# Mutating a minibinder against ribosomal protein uL11

The target was large ribosomal subunit protein uL11.

Target sequence: MPPKKKKVTGLIKLQIQAGAANPAPPVGPALGQHGVNIMEFCKAYNAATESQRGWVIPVEITVYEDRSFTFITKTPPAAKMILKAAGVEKGSGEPHKTKVAKITRDQVREIATTKMPDLNANDLDQAEKIIAGTARSMGVTVEG

Starting binder: QYYFYLKASPEVRRQIEAVEAKYNRKDDRAYDALQARIRRIRREVGGADSARREALIQRARRDFVAAQYRFWQQAMAEFAEILRAAQ

Predicted starting complex, target first:
């Protein structure tokens, strides 16, 4: 039997440091306005985003009439993940002429694994090709 | 940090869960008090003074959020003490 459909009473969109949610503004006021238990949200969000520490993660929080919530997170854009892995702030203005950084195949695989839910890819090999292609388009070489 | 819960020993996790349950009960009571306060405001401040009614409701919500922040601070202090005692 299908689960009972809960009535949505709120939708909250925030950007929160991965692993570091706490009740300070804007998180506390946004959640408290909808009656969400802020400590429970911070616990769930921090657990879900621990692997992405160092990033500000967009979150969409759905609040239901019984005070319960669900949320989804978006991974950072692939370009930003590549820049962080490569240790640079921006890509090349002429990627085919000027290379600005290097990343390893292991780093490509990590990024591809993280981005896979957001990528239009059928398997990890395809996801890796997408990430590697993005890196090359920004002047970041893939070694190994 | 709050994430430490995932790596704690079973005894430490039980202590952390007890603190969480304590503050979840405080949150539930504060929420119930907020709802009662909002119902009173709506009953006592008529629709003709809708701006004042909304201002009073928003103050009630801000007070609730402030209480939630104090509960969080108190919980974090208790978690830190549990971890210190477990060393």
């Amino acid at each position: 039997m299908p689960p009972k459909k809960k009535k949505v009473t709120g939708l909250i969109k925030l950007q929160i440091q991965a692993g570091a949610a706490n009740p300070a503004p804007p998180v506390g006021p946004a959640l408290g306005q909808h009656g969400v238990n802020i400590m429970e949200f911070c616990k769930a969000y921090n657990a879900a985003t621990e692997s992405q520490r160092g990033w500000v993660i967009p979150v969409e929080i759905t609040v239901y009439e019984d005070r319960s919530f669900t949320f989804i997170t978006k991974t950072p854009p692939a370009a930003k993940m590549i820049l962080k892995a490569a240790g640079v702030e921006k890509g090349s203005g002429e990627p085919h002429k000027t290379k600005v950084a290097k990343i390893t195949r292991d780093q490509v695989r990590e990024i591809a694994t993280t981005k896979m839910p957001d990528l239009n890819a059928n398997d990890l090999d395809q996801a890796e090709k997408i990430i590697a292609g993005t890196a090359r388009s920004m002047g970041v070489t893939v070694e190994g | 940090q709050y994430y430490f819960y995932l790596k704690a020993s079973p005894e430490v996790r039980r202590q952390i869960e007890a603190v969480e349950a304590k503050y979840n009960r405080k949150d539930d009571r504060a929420y119930d008090a907020l709802q009662a306060r909002i119902r009173r405001i709506r009953r006592e401040v008529g629709g003709a003074d809708s701006a004042r009614r909304e201002a009073l409701i928003q103050r009630a919500r801000r007070d609730f959020v402030a209480a939630q922040y104090r509960f969080w601070q108190q919980a974090m202090a208790e978690f830190a003490e549990i971890l210190r005692a477990a060393q």

All structures and binding effects described here were predicted from computer models rather than measured.

## Round 1: E20Y/R61A

Predicted engagement of the target by the E20Y/R61A variant fell sharply, and the starting design remained the incumbent. In the binder's first helix, E20 had formed a salt bridge with target K43; in its second, R61 had hydrogen-bonded to the backbone of target Q33. The variant could not be placed reliably, and either loss may have been responsible.

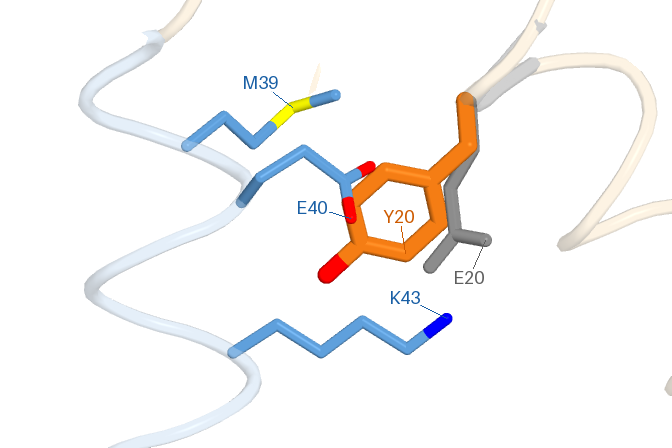
E20Y overlaid on the earlier pose near target M39, E40 and K43, with the old side chain gray, the new one orange and target residues blue. In every panel, a dashed line is a polar contact in that particular model; the text counts only contacts that most of the models share.

## Round 2: Y2W/Y3F

The Y2W/Y3F variant was predicted to bind better and became the incumbent. In the binder's N-terminal loop, W2 lay against target K43 as tyrosine had, while F3 reached target N46, where Y3 had made no lasting contact. A broader ring and a less polar one may together have covered this target helix better.

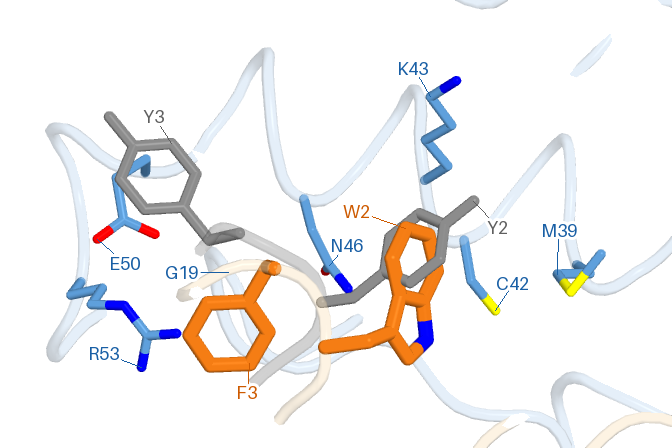
Y2W and Y3F with target M39, C42, K43 and N46.

## Round 3: Y5I/Q68M

With Y5I/Q68M, the target was expected to be held more weakly, and the pair was rejected. Binder loop residue 5 lost its marginal contact with target K43. In the second helix, M68 still rested on target I38 but could not reproduce glutamine's hydrogen bond to the target V36 backbone, a possible cost.

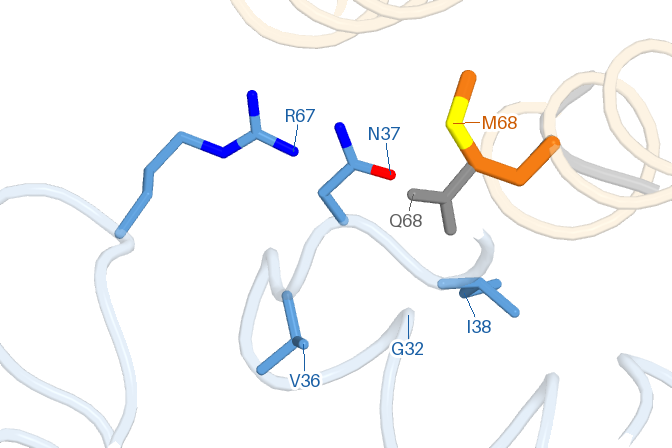
Q68M with target V36, N37 and I38.

## Round 4: W2Y/E20Q/R61E/V65I

Modelled engagement dropped steeply with W2Y/E20Q/R61E/V65I, which was discarded. The mutations shrank the ring on target K43, neutralized that lysine's salt-bridge partner, reversed the charge beside target Q33 and added bulk against target P29 and G32. No dependable pose emerged to distinguish their effects.

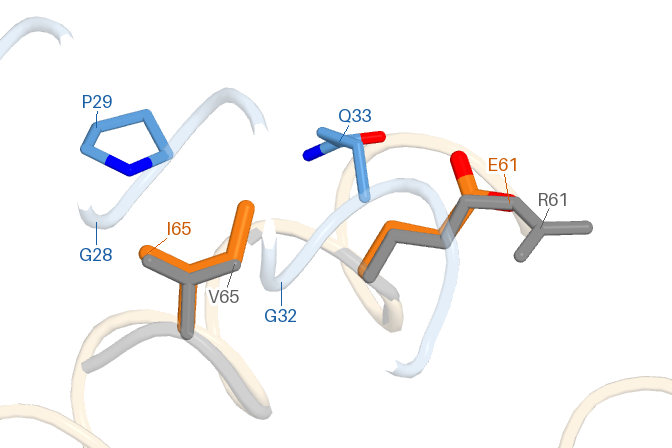
V65I and R61E overlaid on the earlier pose near target P29, G32 and Q33.

## Round 5: R61Y/R62W

The R61Y/R62W variant was dropped for weaker predicted binding. In the binder's second helix, Y61 retained arginine's contact with target Q33, and W62 lay on target P29, whereas R62 had only grazed Q33. Binder F3 also reached target E50. These added contacts did not explain the decline.

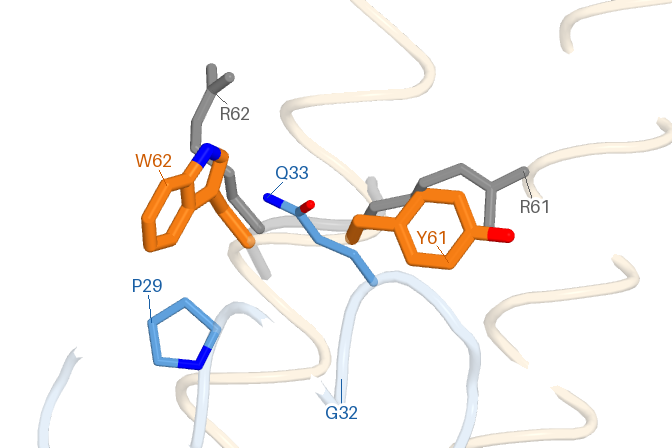
R61Y and R62W with target P29, G32 and Q33.

## Round 6: F3L/Q68H

Adopting F3L/Q68H was predicted to loosen the hold on the target greatly, so the incumbent stood. Leucine replaced the binder ring on target N46, and histidine replaced the glutamine that bonded to the target V36 backbone and touched I38. The resulting pose was too uncertain to interpret.

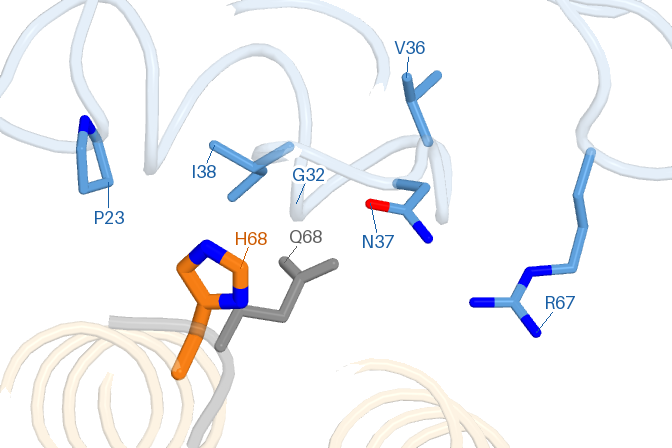
Q68H with target V36, N37 and I38.

## Round 7: N24F/Q58W

Computed engagement weakened with N24F/Q58W, and neither mutation was kept. N24, in the binder's first helix, had hydrogen-bonded to target N37 and E40; phenylalanine covered these and M39 without bonding. In the second helix, W58 leaned on target Q33, which glutamine had only brushed. The extra packing probably failed to repay the lost hydrogen bonds.

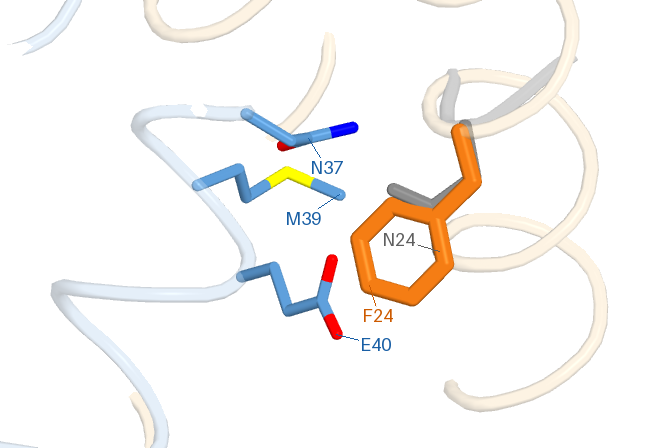
N24F with target N37, M39 and E40.

## Round 8: F64H/Q68I

The F64H/Q68I variant had far poorer predicted binding and was set aside. Binder H64 hydrogen-bonded to the backbone of target G32, where phenylalanine had packed, and binder residue 68 left target V36 and I38 for G32. The pose shifted: binder Y69 gained target P25 and P29, but W2 and E20 lost packing on target K43, and Y23 on target M39. Changes in the second helix thus appeared to disturb distant contacts.

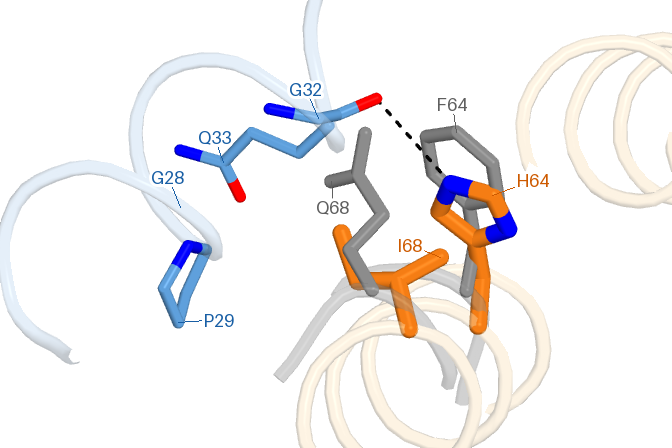
F64H and Q68I near target G32 and Q33, with the old binder overlaid on the new pose.

## Round 9: Y69I/Q73W

With Y69I/Q73W, a tighter hold on the target was predicted, and both mutations were carried forward. In the binder's second helix, I69 preserved tyrosine's contact with target P23, while W73, like Q73, made no persistent contact. Binder F3 gained target E50. A compact aliphatic group may have suited the proline, but the contacts left the improvement largely unexplained.

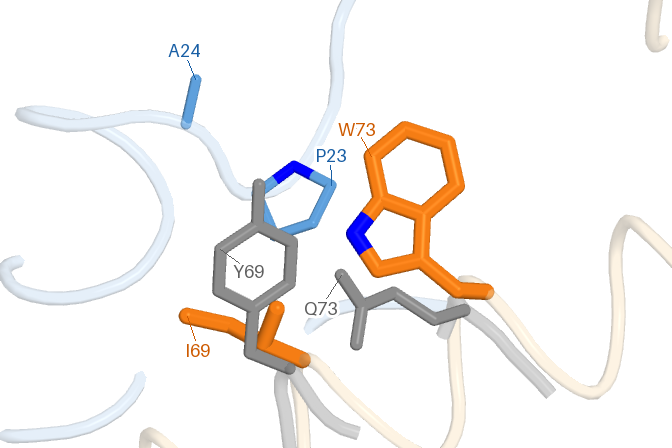
Y69I and Q73W with target P23 and A24.

## Round 10: Y23F/W72V

Predicted engagement by the Y23F/W72V variant was essentially unchanged, and the incumbent stayed. Binder F23 rested on target M39 as tyrosine had. Binder V72 kept target P23 and M39, gave up N22 and C42, and added I38. Elsewhere in the binder, W2 gained target C42, V65 gained Q33 and I69 gained G28, while F64 lost G32. The gains and losses apparently balanced.

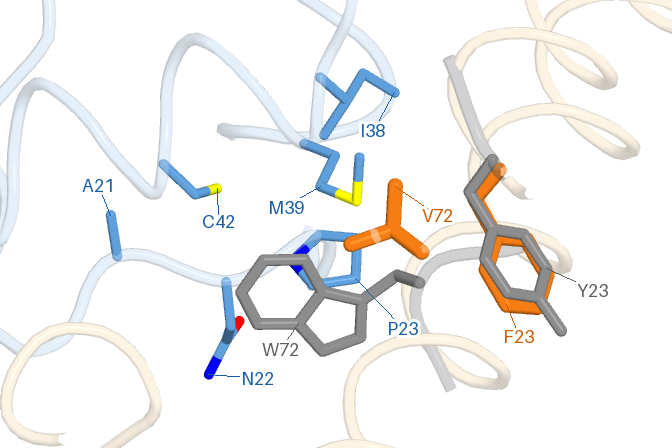
Y23F and W72V with target N22, P23, I38, M39 and C42.

## Round 11: F3H/D28W/Y31E/W72M

The F3H/D28W/Y31E/W72M variant was predicted to bind much worse and was rejected. In the binder's first helix, D28 had formed a salt bridge with target R67, and Y31 had covered target G35 and R67. The binder rings on target E50 and the P23/M39 patch were replaced as well. Without a credible pose, no single cause could be identified.

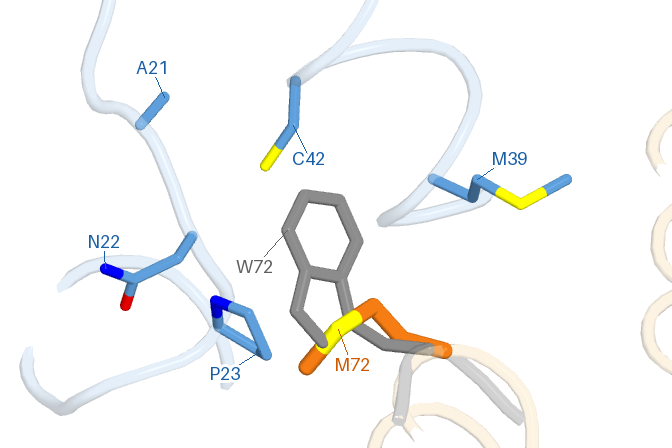
W72M overlaid on the earlier pose near target N22, P23, M39 and C42.

## Round 12: Y23F/V65T/Q68S/W72V

The target was expected to be held more tightly with Y23F/V65T/Q68S/W72V, which became the incumbent. Binder T65 kept valine's packing on target P29 and G32 and added hydrogen bonds to the target G32 and Q33 backbone. S68 gave up the bond to target V36 and only skimmed I38, showing that Q68 was dispensable here. V72 sat on target P23, I38 and M39, while F23 merely grazed M39. Binder I69 gained target G28 and P29, and W2 gained C42, although N24 and D27 lost some packing.

Since Y23F/W72V alone had been neutral, the gain was probably tied to adding V65T/Q68S. A smaller residue 68 may have let the threonine hydroxyl approach the target backbone.

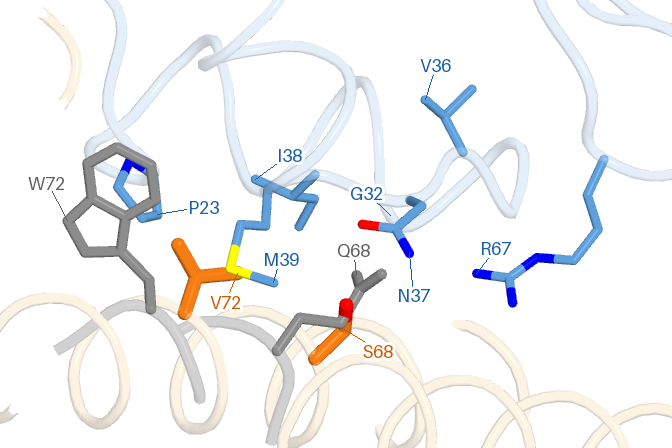
Q68S and W72V with target P23, V36, I38 and M39.

## Round 13: F4Q/D27K

Modelled engagement declined severely with F4Q/D27K, which was not kept. Binder loop residue 4 had no stable contact in either form. In the first helix, K27 touched target N37 but replaced a salt bridge to target R67 with a nearby like charge. Binder D28 also lost its bridge to R67, N24 its bond to target E40 and Y31 its packing on target G35, consistent with repulsion unsettling the region.

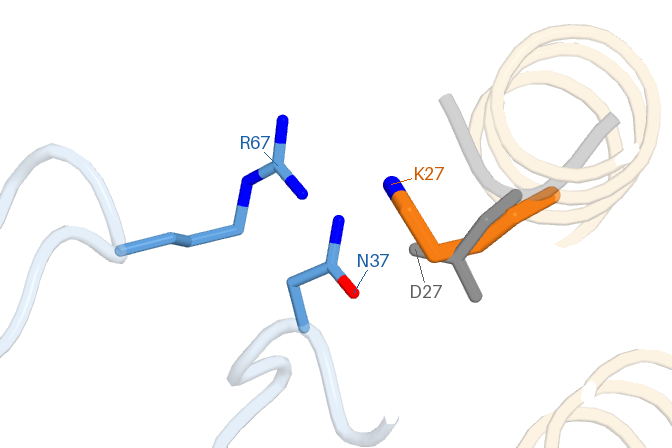
D27K with target N37 and R67.

## Round 14: F4H/K26R

The F4H/K26R variant brought no clear predicted gain or loss and was not adopted. Neither binder position engaged the target consistently before or after, which probably explained the tolerance. Binder F23 gained packing on target M39, while N24 lost its bond to target E40.

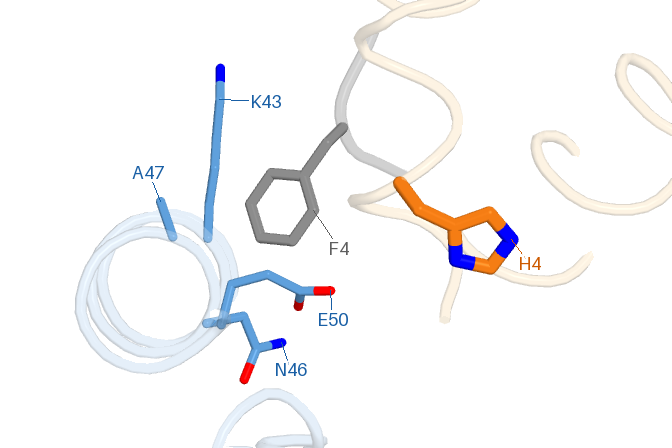
F4H with target K43, N46, A47 and E50.

## Round 15: E20M/I69T

With E20M/I69T, a far weaker hold was predicted, and the incumbent remained. Binder M20 lay against target M39 and K43 but could form no salt bridge. The smaller, more polar T69 kept target P23 but lost G28 and P29, and binder T65 also lost P29. Both charge pairing and nonpolar coverage probably suffered.

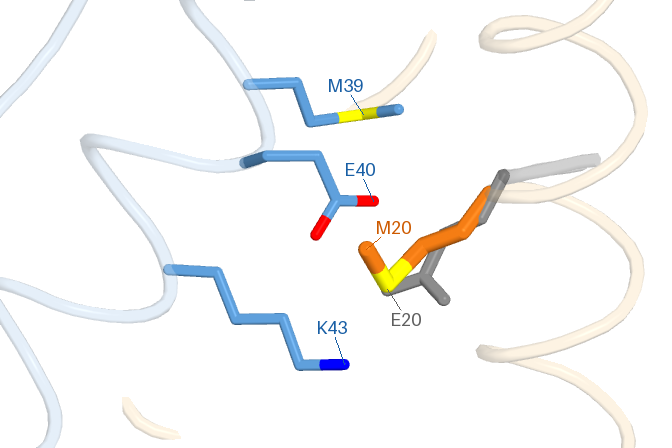
E20M with target M39, E40 and K43.

## Round 16: Q1S/F79M

Computed engagement held about level with Q1S/F79M, so the incumbent was retained. At the binder's N-terminus, S1 hydrogen-bonded to target R53, which glutamine had only brushed, and F3 gained target K43. In the second helix, M79 largely lost phenylalanine's packing on target M39. These effects may have cancelled.

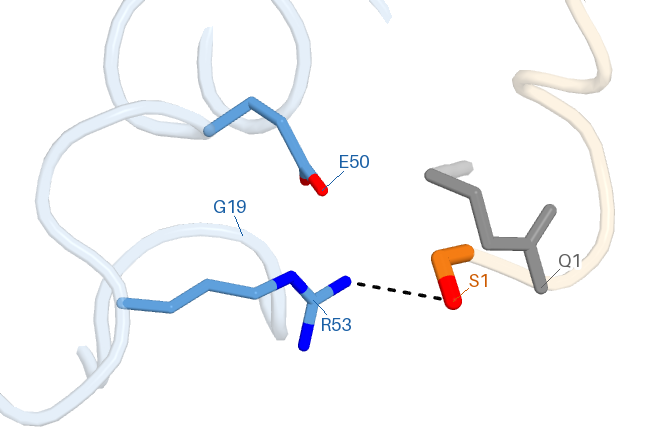
Q1S with target G19, E50 and R53.

## Round 17: D27M/R61K

The D27M/R61K variant was discarded for much weaker predicted binding. Binder M27 exchanged the salt bridge with target R67 for packing on target I38, and K61 scarcely reached target Q33, where arginine had rested. The pose moved, taking binder W2 from target C42 and K43 to N22 and breaking the bond from binder N24 to target N37. D27 may have helped fix the binder's orientation.

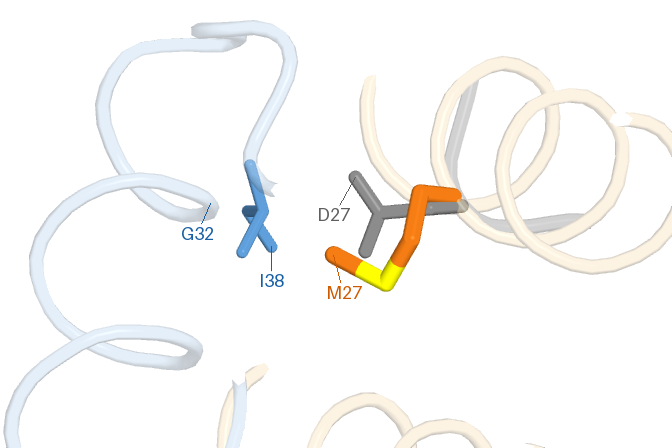
D27M near target G32 and I38, with the old binder overlaid on the new pose.

## Round 18: D27N/W73S

Adopting D27N/W73S was expected to weaken the hold on the target, and the pair was rejected. Binder N27, similar to aspartate in shape but uncharged, lost the salt bridge and only skimmed target N37 and R67. In the incumbent, W73 had come to cover the target loop at N22, P23 and A24; serine just grazed P23. Either loss could have outweighed the packing gained by binder F3 and F23.

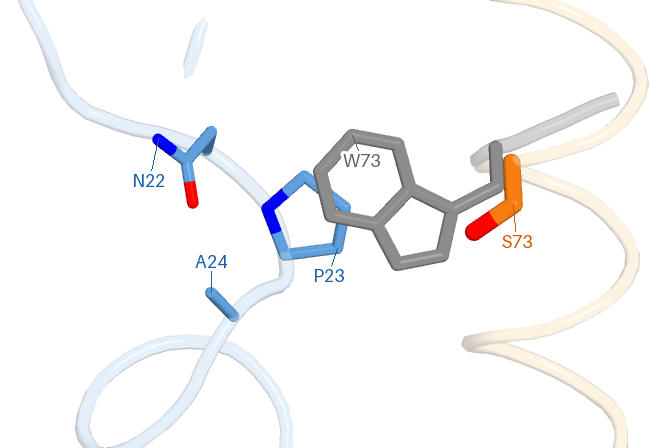
W73S with target N22, P23 and A24.

## Round 19: E20A/F64S

Predicted engagement waned with E20A/F64S, and the incumbent stood. Binder A20 still touched target M39 but lacked the salt bridge to K43, and S64 lost the ring's contact with target G32. Added packing by binder F23 and N24 apparently did not compensate.

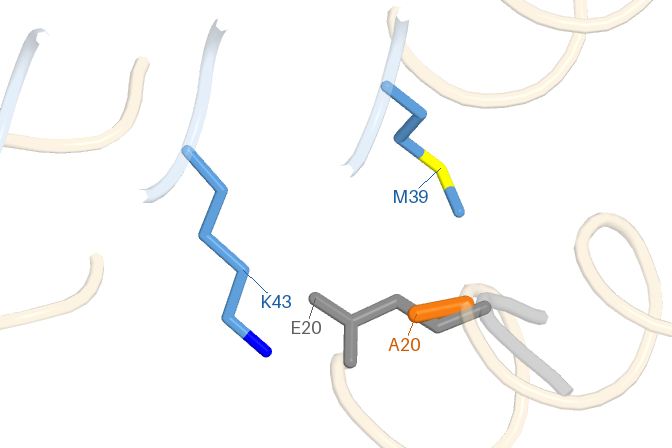
E20A with target M39 and K43.

## Final design and the target's preferences

The best design came from round 12 and carried Y2W/Y3F/Y23F/V65T/Q68S/Y69I/W72V/Q73W. Its interface was modelled with confidence, and its predicted binding far exceeded that of the starting design.

Final binder: QWFFYLKASPEVRRQIEAVEAKFNRKDDRAYDALQARIRRIRREVGGADSARREALIQRARRDFTAASIRFVWQAMAEFAEILRAAQ

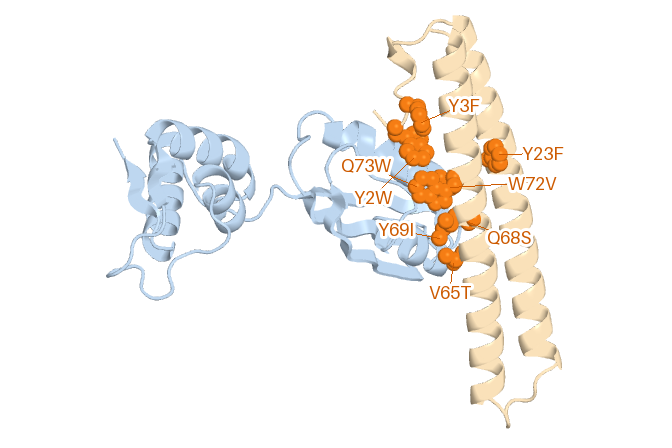
The final complex, with the target pale blue, the binder pale orange and side chains that differ from the start as orange spheres.

Because mutations were always combined, preferences at single positions remained inferences. In the binder's first helix, the predictions favored acids facing the target's basic residues: E20 against K43, and D27 and D28 against R67. They also favored an amide at binder 24 for target N37 and E40, and a ring at binder 31 over target G35 and R67. In the binder's loop, they favored aromatics at 2 and 3, with W2 on target M39, C42 and K43.

In the second helix, the predictions favored mostly nonpolar coverage: I69 on target P23, G28 and P29; V72 on target P23, I38 and M39; W73 and M76 on the target's N22/P23 loop; and F64 on target G32. Near target G32 and Q33, they favored threonine at binder 65 for backbone hydrogen bonds, paired with a small serine at 68, and retention of R61.

The predictions argued against removing the acid at binder 20 or 27, placing positive charge beside target R67, and trading hydrogen bonds or salt bridges for hydrophobic bulk.